Researcher: The surface this antibody Fv covers is mostly helical, with charged and nonpolar side chains beside a short loop. It belongs to a winged helix-turn-helix domain-containing protein from Bacteroidales.

The target sequence is: MDKEQIGELAGIIWRTLNEKGKLSFEALLHETMLDSESVSTAIGWLAREDKIRFDEQNGITAFYVYHERYY

The starting design is: VH: EVQLVESGGGLVQPGGSLRLSCAASEFTLSIFPMSWVRQAPGKGLEWVSVINNNGNTNYADSVKGRFTISRDNSKNTLYLQMNSLRAEDTGVYYCARANRILGFYWGQGTLVTVSS VL: DIQMTQSPSSLSASVGDRVTITCQASQDISSYLNWYQQKPGKAPKLLIFDASRLQTGVPSRFSASGSGTDFTFTISSLQPEDIATYYCHQLDEIPYTFGQGTRLEIK

Computed backbone of the complex, before any changes:
Amino acid sequence: MDKEQIGELAGIIWRTLNEKGKLSFEALLHETMLDSESVSTAIGWLAREDKIRFDEQNGITAFYVYHERYY
Amino acid sequence: EVQLVESGGGLVQPGGSLRLSCAASEFTLSIFPMSWVRQAPGKGLEWVSVINNNGNTNYADSVKGRFTISRDNSKNTLYLQMNSLRAEDTGVYYCARANRILGFYWGQGTLVTVSS
Amino acid sequence: DIQMTQSPSSLSASVGDRVTITCQASQDISSYLNWYQQKPGKAPKLLIFDASRLQTGVPSRFSASGSGTDFTFTISSLQPEDIATYYCHQLDEIPYTFGQGTRLEIK
């Protein structure tokens, strides 16, 4: 898996979160039909680029698109 | 722009075989779930098969044991090997990039006719 | 297998009419339902995803709602270019079944 492929996966994960809202890791696997390695890698990429935020409730981490709601 | 182009359709006799191809451009086919969907003339859409990015496959019961979905990552191409073809397999075959939420992104289809 | 039942199978309406198509799943599929438009000789085109979300570039006269087993697709003011067959499609579980289609005509 190279950088271009990671970027393609990140694009799909970002768009899924953008349309569906906050989702857990397990929900992302289900919603995107992608395997665990692909979702984890895309999340790492998006987090590094500051495109998503992490939220934790009851021990479950969820992800959401950081948005211009205040912009 | 992202495109899917199917090819390999044609006329074949019952019991025959045919391999369909779907060439992807502007995206890496092997990292996404890919699917085949068919449509008999004048009829509705029927899901045929999926291959996940980890290589796991699933098939509709109507084609299990006769059809095989596969891909060649070096050619960025999806395949459907169709064996033991029957008249009811006649139709337009679409390949699609699959996503449970965002939906299917479709090619334009290739016609398969199974007739004596 | 999840059966998807569309109603009606065909429909005639005038330009400007409100058109409603329904889709019923044989079991709870949450929101994993899409609506496609297919014109003769063309591939299906995604209109609605996740039961109610409008795909980018699709006119706002198209809308949809529902969850669970009962889903509704609406064209608020029918236009001549909306002549097509419409399909619902569930992606909850394999096989990913389609409704039988609704053929829409302008009278």

Modeller: All structures and outcomes here are computed; none of these binders has been made or measured. HC and LC mark the binder's heavy and light chains, each numbered sequentially rather than by an antibody scheme.

Researcher: HC I31, in CDR-H1, rests against target Q5, E8 and L9. Would HC I31T bind better or worse than the parent, meaning the best design so far?

Modeller: Neither; it is predicted to bind about the same, so the parent stays. Threonine keeps the target L9 contact, leaves E8 and hydrogen-bonds to Q5. The new bond may offset the lost packing.

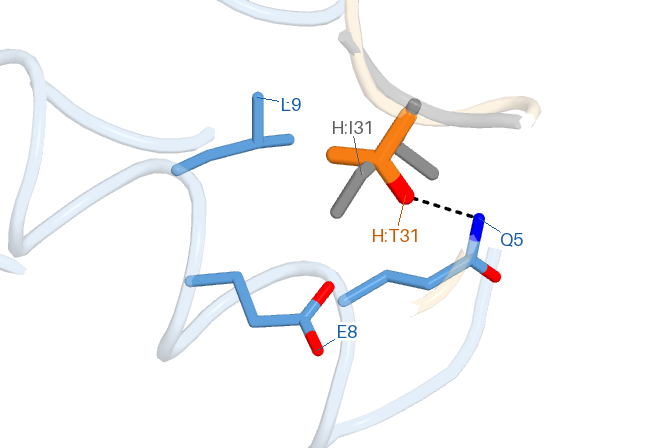
HC I31T is shown with the old side chain gray, the new one orange, and target Q5, E8 and L9 blue. Each close-up shows one of several predicted models, with close polar atoms joined by dashes; the discussion ignores those that don't recur across predictions.

Researcher: LC Y32, in CDR-L1, lies against target H30 and E31, hydrogen-bonding to the latter. LC R53, in CDR-L2, forms a salt bridge with target E19. Is binding impaired by LC Y32L/R53Y?

Modeller: Yes, predicted binding is severely impaired, and neither replacement is kept. The binder cannot be placed reliably, so its new contacts are unknown. Removing polar partners of both glutamates may be responsible, but the effects cannot be separated.

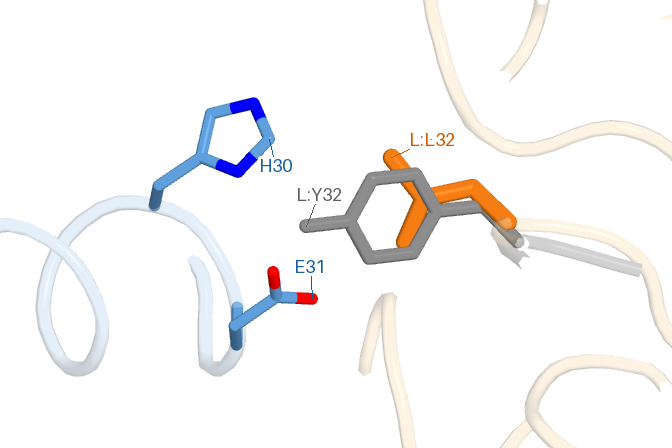
LC Y32L is shown with target H30 and E31.

Researcher: LC D50, in CDR-L2, sits against target K20 in a salt bridge. Does LC D50F strengthen binding?

Modeller: No, modelled binding gets much weaker, so aspartate stays. No dependable bound arrangement emerges. Phenylalanine cannot balance the lysine's positive charge, and its bulk may also fit poorly.

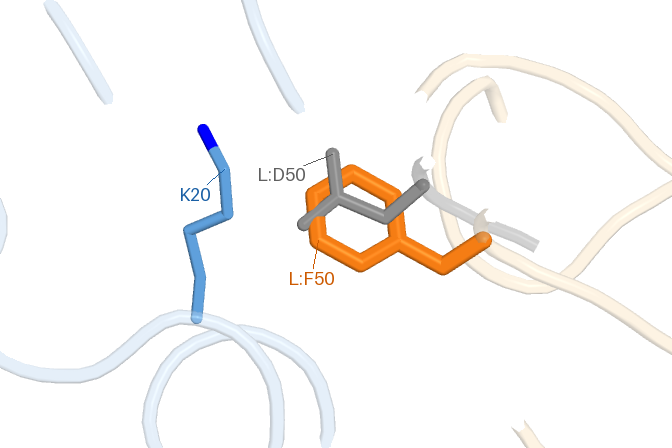
LC D50F is shown with target K20.

Researcher: HC F32, in CDR-H1, contacts target E8 and I12, while LC R53 pairs with target E19. Tell me whether HC F32Y/LC R53K gains or loses affinity.

Modeller: It gains predicted affinity and becomes the parent. Tyrosine keeps only the target I12 contact, and lysine trades the salt bridge for a hydrogen bond to the target E19 backbone. HC R100 also loses a backbone hydrogen bond with target E31. These contacts don't explain the gain, and this trial credits neither replacement alone.

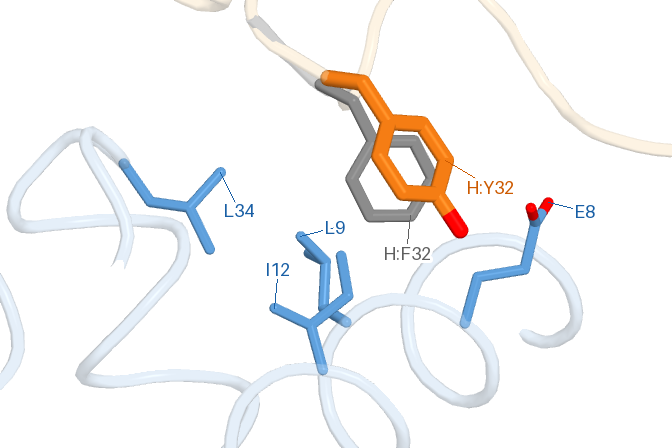
HC F32Y is shown with target E8, L9, I12 and L34.

Researcher: HC Y32 now leans on target I12. Would HC Y32I be a stronger or a weaker candidate?

Modeller: Weaker, the prediction suggests, so tyrosine stays. Isoleucine only grazes target I12 and L34, probably because its shorter, branched shape lacks the ring's reach.

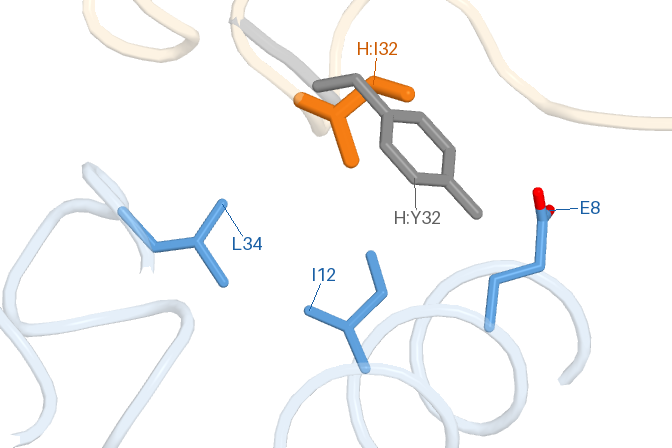
HC Y32I is shown with target E8, I12 and L34.

Researcher: HC I31 still meets target Q5, E8 and L9. Would HC I31V bind better or worse than the parent?

Modeller: Better, as modelled, and it is carried forward. Valine holds target Q5 and L9 but releases E8. Since similarly sized threonine brings no gain in the earlier parent, this spot may prefer a side chain that is both small and nonpolar.

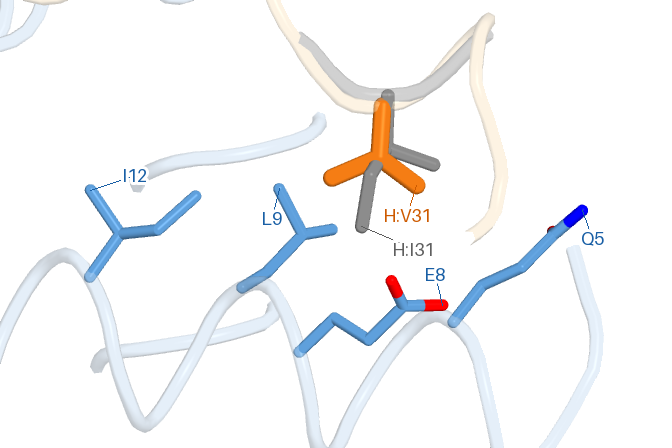
HC I31V is shown with target Q5, E8, L9 and I12.

Researcher: HC Y32 contacts target I12. Is binding impaired by HC Y32F, which restores the original ring?

Modeller: Yes, it is predicted to be impaired, so tyrosine remains. Phenylalanine touches target E8 as well as I12, so the contacts offer no clear reason. The reversal does isolate a benefit from tyrosine's hydroxyl group in this parent.

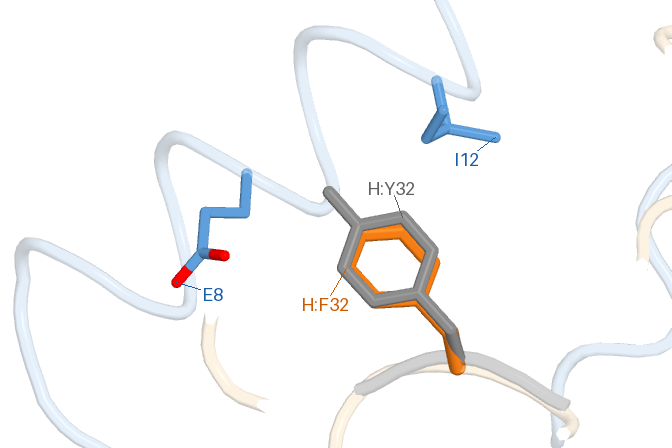
HC Y32F is shown with target E8 and I12.

Researcher: LC Y96, in CDR-L3, presses against M33 in the target's loop. Does LC Y96K strengthen binding?

Modeller: No, computed binding gets far weaker, and the parent stands. Lysine hardly reaches target M33. Methionine favors aromatic and nonpolar neighbors, so a flexible, charged side chain is probably a poor substitute for the ring.

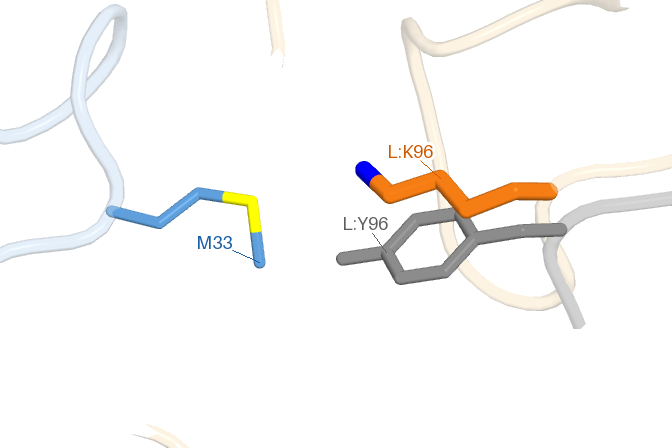
LC Y96K is shown with target M33.

Researcher: HC N99, in CDR-H3, only brushes target I12, E31, T32 and M33. Tell me whether HC N99S gains or loses affinity.

Modeller: It gains affinity in the prediction, and serine joins the parent. Only a faint contact with target M33 remains, so no new interaction accounts for this. A smaller residue may let the binder's loop settle more comfortably.

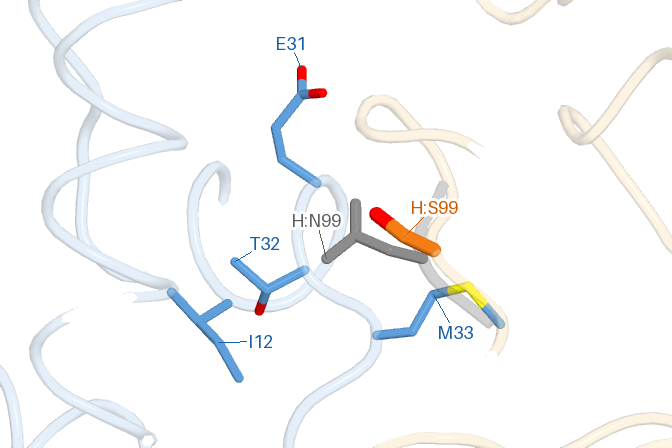
HC N99S is shown with target I12, E31, T32 and M33.

Researcher: HC I101, in CDR-H3, lies against target K20. Would HC I101V be a stronger or a weaker candidate?

Modeller: Neither; it seems equivalent in the model, so isoleucine stays. Valine contacts target K20 and E31. Either branched side chain apparently supplies enough nonpolar surface here.

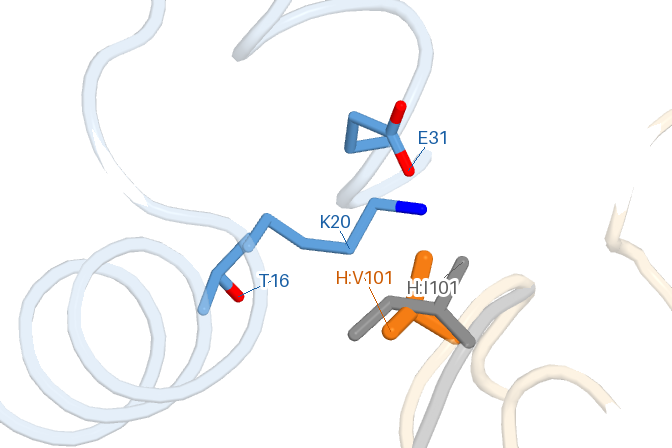
HC I101V is shown with target T16, K20 and E31.

Researcher: Its neighbor HC L102 rests on target R15. Would HC L102N bind better or worse than the parent?

Modeller: Worse, by prediction, and leucine is retained. Asparagine makes no lasting contact with the target. Arginine has a nonpolar stretch below its charged tip, which leucine probably covers better than a polar amide can.

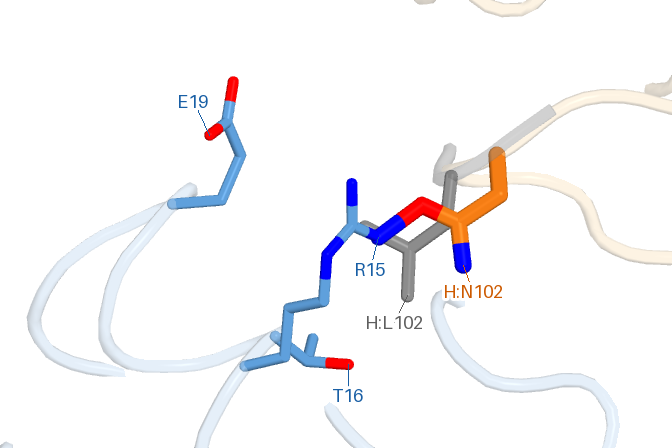
HC L102N is shown with target R15, T16 and E19.

Researcher: HC N52, in CDR-H2, only skims target M33. Is binding impaired by HC N52L?

Modeller: Not at all; predicted binding is enhanced, and this becomes the parent. Leucine nestles against target M33, joining HC P33, HC R100 and LC Y96. It likely extends the nonpolar enclosure around the methionine.

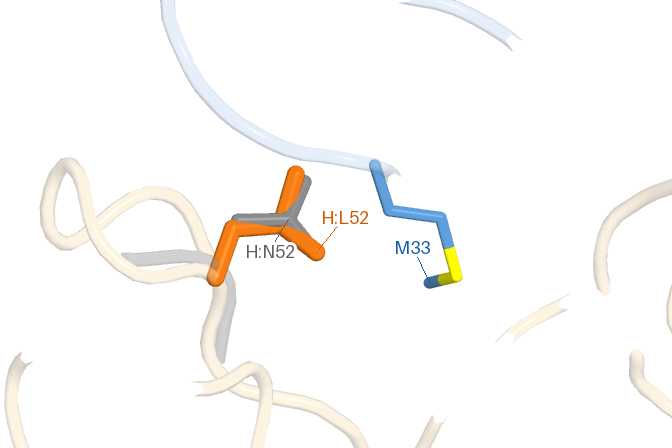
HC N52L is shown with target M33.

Researcher: HC L102 covers target R15, and the framework residue LC F49 touches target E19. Does HC L102A/LC F49Y strengthen binding?

Modeller: No, binding is expected to weaken, and both are dropped. Tyrosine keeps the target E19 contact and adds a hydrogen bond, but alanine has no stable contact, and LC D50 loses its packing against target K20. Losing leucine is a plausible cause, given HC L102N, though this trial doesn't isolate it.

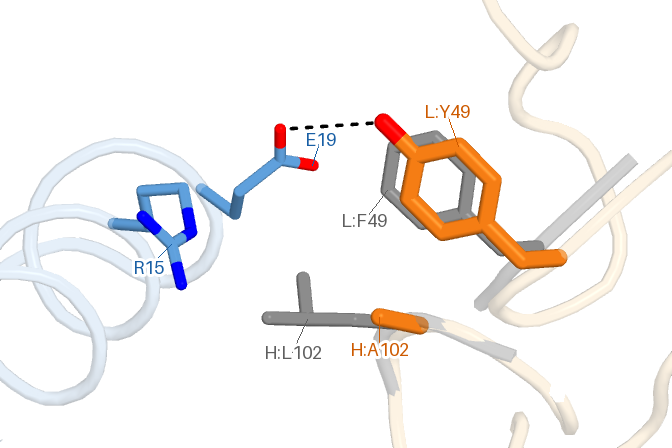
HC L102A/LC F49Y is shown with target R15 and E19.

Researcher: LC Y32 meets target H30 and hydrogen-bonds to E31, while LC F49 lies on target E19. Tell me whether LC Y32L/F49L gains or loses affinity.

Modeller: It loses a great deal of predicted affinity, so both rings stay. LC L32 just grazes target H30, and LC L49 finds no consistent partner. The LC S31 hydrogen bond and LC D50 packing to target K20 disappear, as does the LC K53 bond to the target E19 backbone. The rings may help seat this whole patch, but their separate shares are unknown.

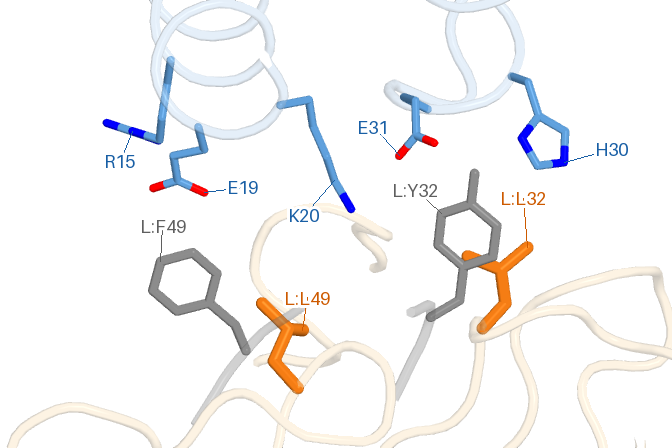
LC Y32L/F49L is shown with target R15, E19, K20, H30 and E31.

Researcher: HC S99 has only a glancing contact with target M33. Would the reversal HC S99N be a stronger or a weaker candidate?

Modeller: Weaker, it seems from the prediction, so serine stays. Asparagine again brushes target I12, E31, T32 and M33, and HC R97 now lies close to target R15. The larger residue may shift the binder's loop, bringing those positive charges together.

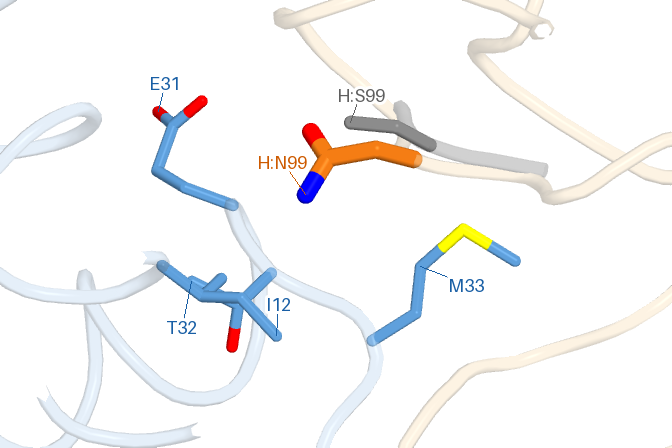
HC S99N is shown with target I12, E31, T32 and M33.

Researcher: HC S30, in CDR-H1, scarcely meets target Q5. Would HC S30H bind better or worse than the parent?

Modeller: Neither; computed binding is about the same, and the parent is unchanged. Histidine is just as marginal against target Q5. HC Y32 gains packing and a hydrogen bond with target E8, while LC D50 loses packing against target K20. These shifts may cancel.

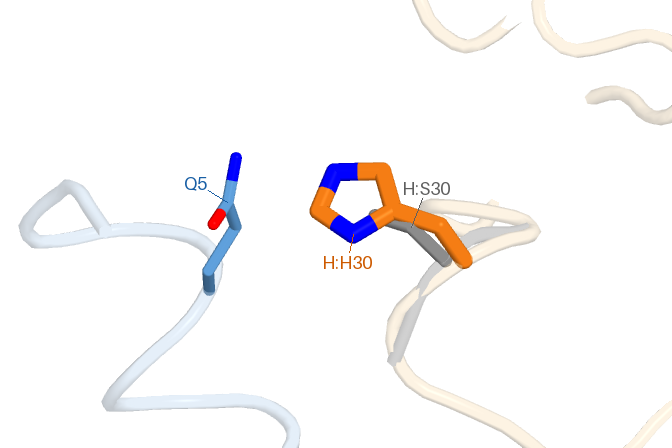
HC S30H is shown with target Q5.

Researcher: HC R100, in CDR-H3, stretches across target H30, E31 and M33 and hydrogen-bonds to that histidine's backbone. Is binding impaired by HC R100S?

Modeller: Yes, heavily impaired in the prediction, so arginine stays. Serine hydrogen-bonds to the target E31 backbone but loses the packing, and LC K53 loses packing against target E19. New contacts form from HC V31 to target E8, HC I101 to target E19 and LC D92 to target H30. They apparently cannot replace arginine's long reach.

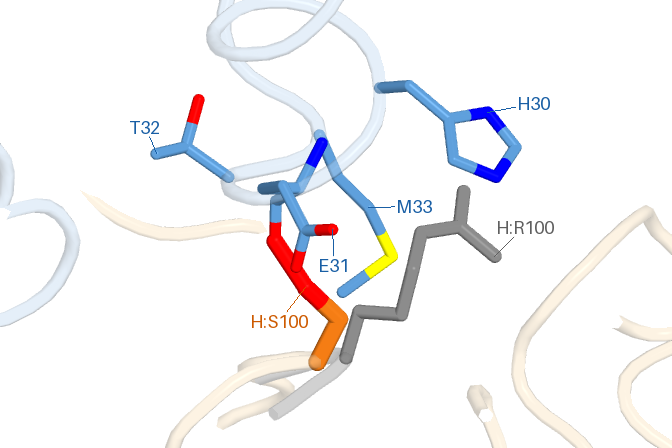
HC R100S is shown with target H30, E31, T32 and M33.

Researcher: Which design comes out best overall?

Modeller: The one carrying HC I31V/F32Y/N52L/N99S and LC R53K, which is predicted to bind far better than the start. Its interface is modelled with confidence, and in it LC K53 does form a salt bridge with target E19.

Its sequence is: VH: EVQLVESGGGLVQPGGSLRLSCAASEFTLSVYPMSWVRQAPGKGLEWVSVILNNGNTNYADSVKGRFTISRDNSKNTLYLQMNSLRAEDTGVYYCARASRILGFYWGQGTLVTVSS VL: DIQMTQSPSSLSASVGDRVTITCQASQDISSYLNWYQQKPGKAPKLLIFDASKLQTGVPSRFSASGSGTDFTFTISSLQPEDIATYYCHQLDEIPYTFGQGTRLEIK

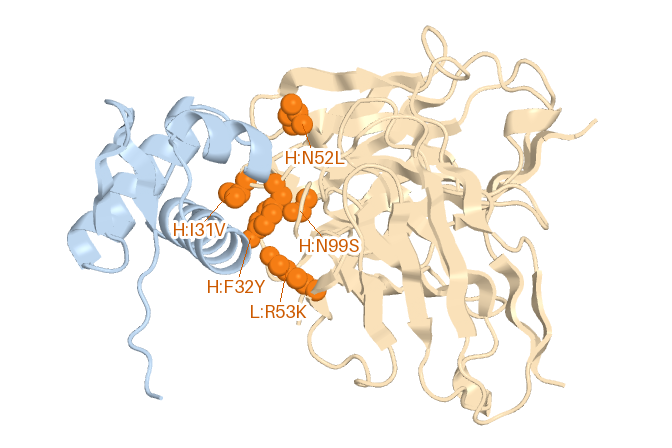
The whole final complex is shown with the target pale blue, the binder pale orange, and side chains that differ from the start as orange spheres.

Researcher: What does this target want from a binder?

Modeller: The predictions favor a largely nonpolar enclosure for target M33, with leucine at HC 52, tyrosine at LC 96 and the long arginine at HC 100. Across target E19, K20, H30 and E31, they favor a negative charge at LC 50 and keeping the rings at LC 32 and 49, although the evidence for those rings comes from paired replacements.

Along the helical stretch from target Q5 to R15, they favor compact valine at HC 31, tyrosine at HC 32 and leucine at HC 102. Serine suits HC 99 despite making little contact, while HC 30 and 101 tolerate the replacements tried. HC T28 and N53 supply hydrogen bonds, but no trial probes them.

The predictions argue against removing the charge partner of target K20, swapping the ring beside target M33 for lysine, or shortening HC Y32, R100 or L102. An added hydrogen bond alone is no assurance of better predicted binding when packing is lost with it.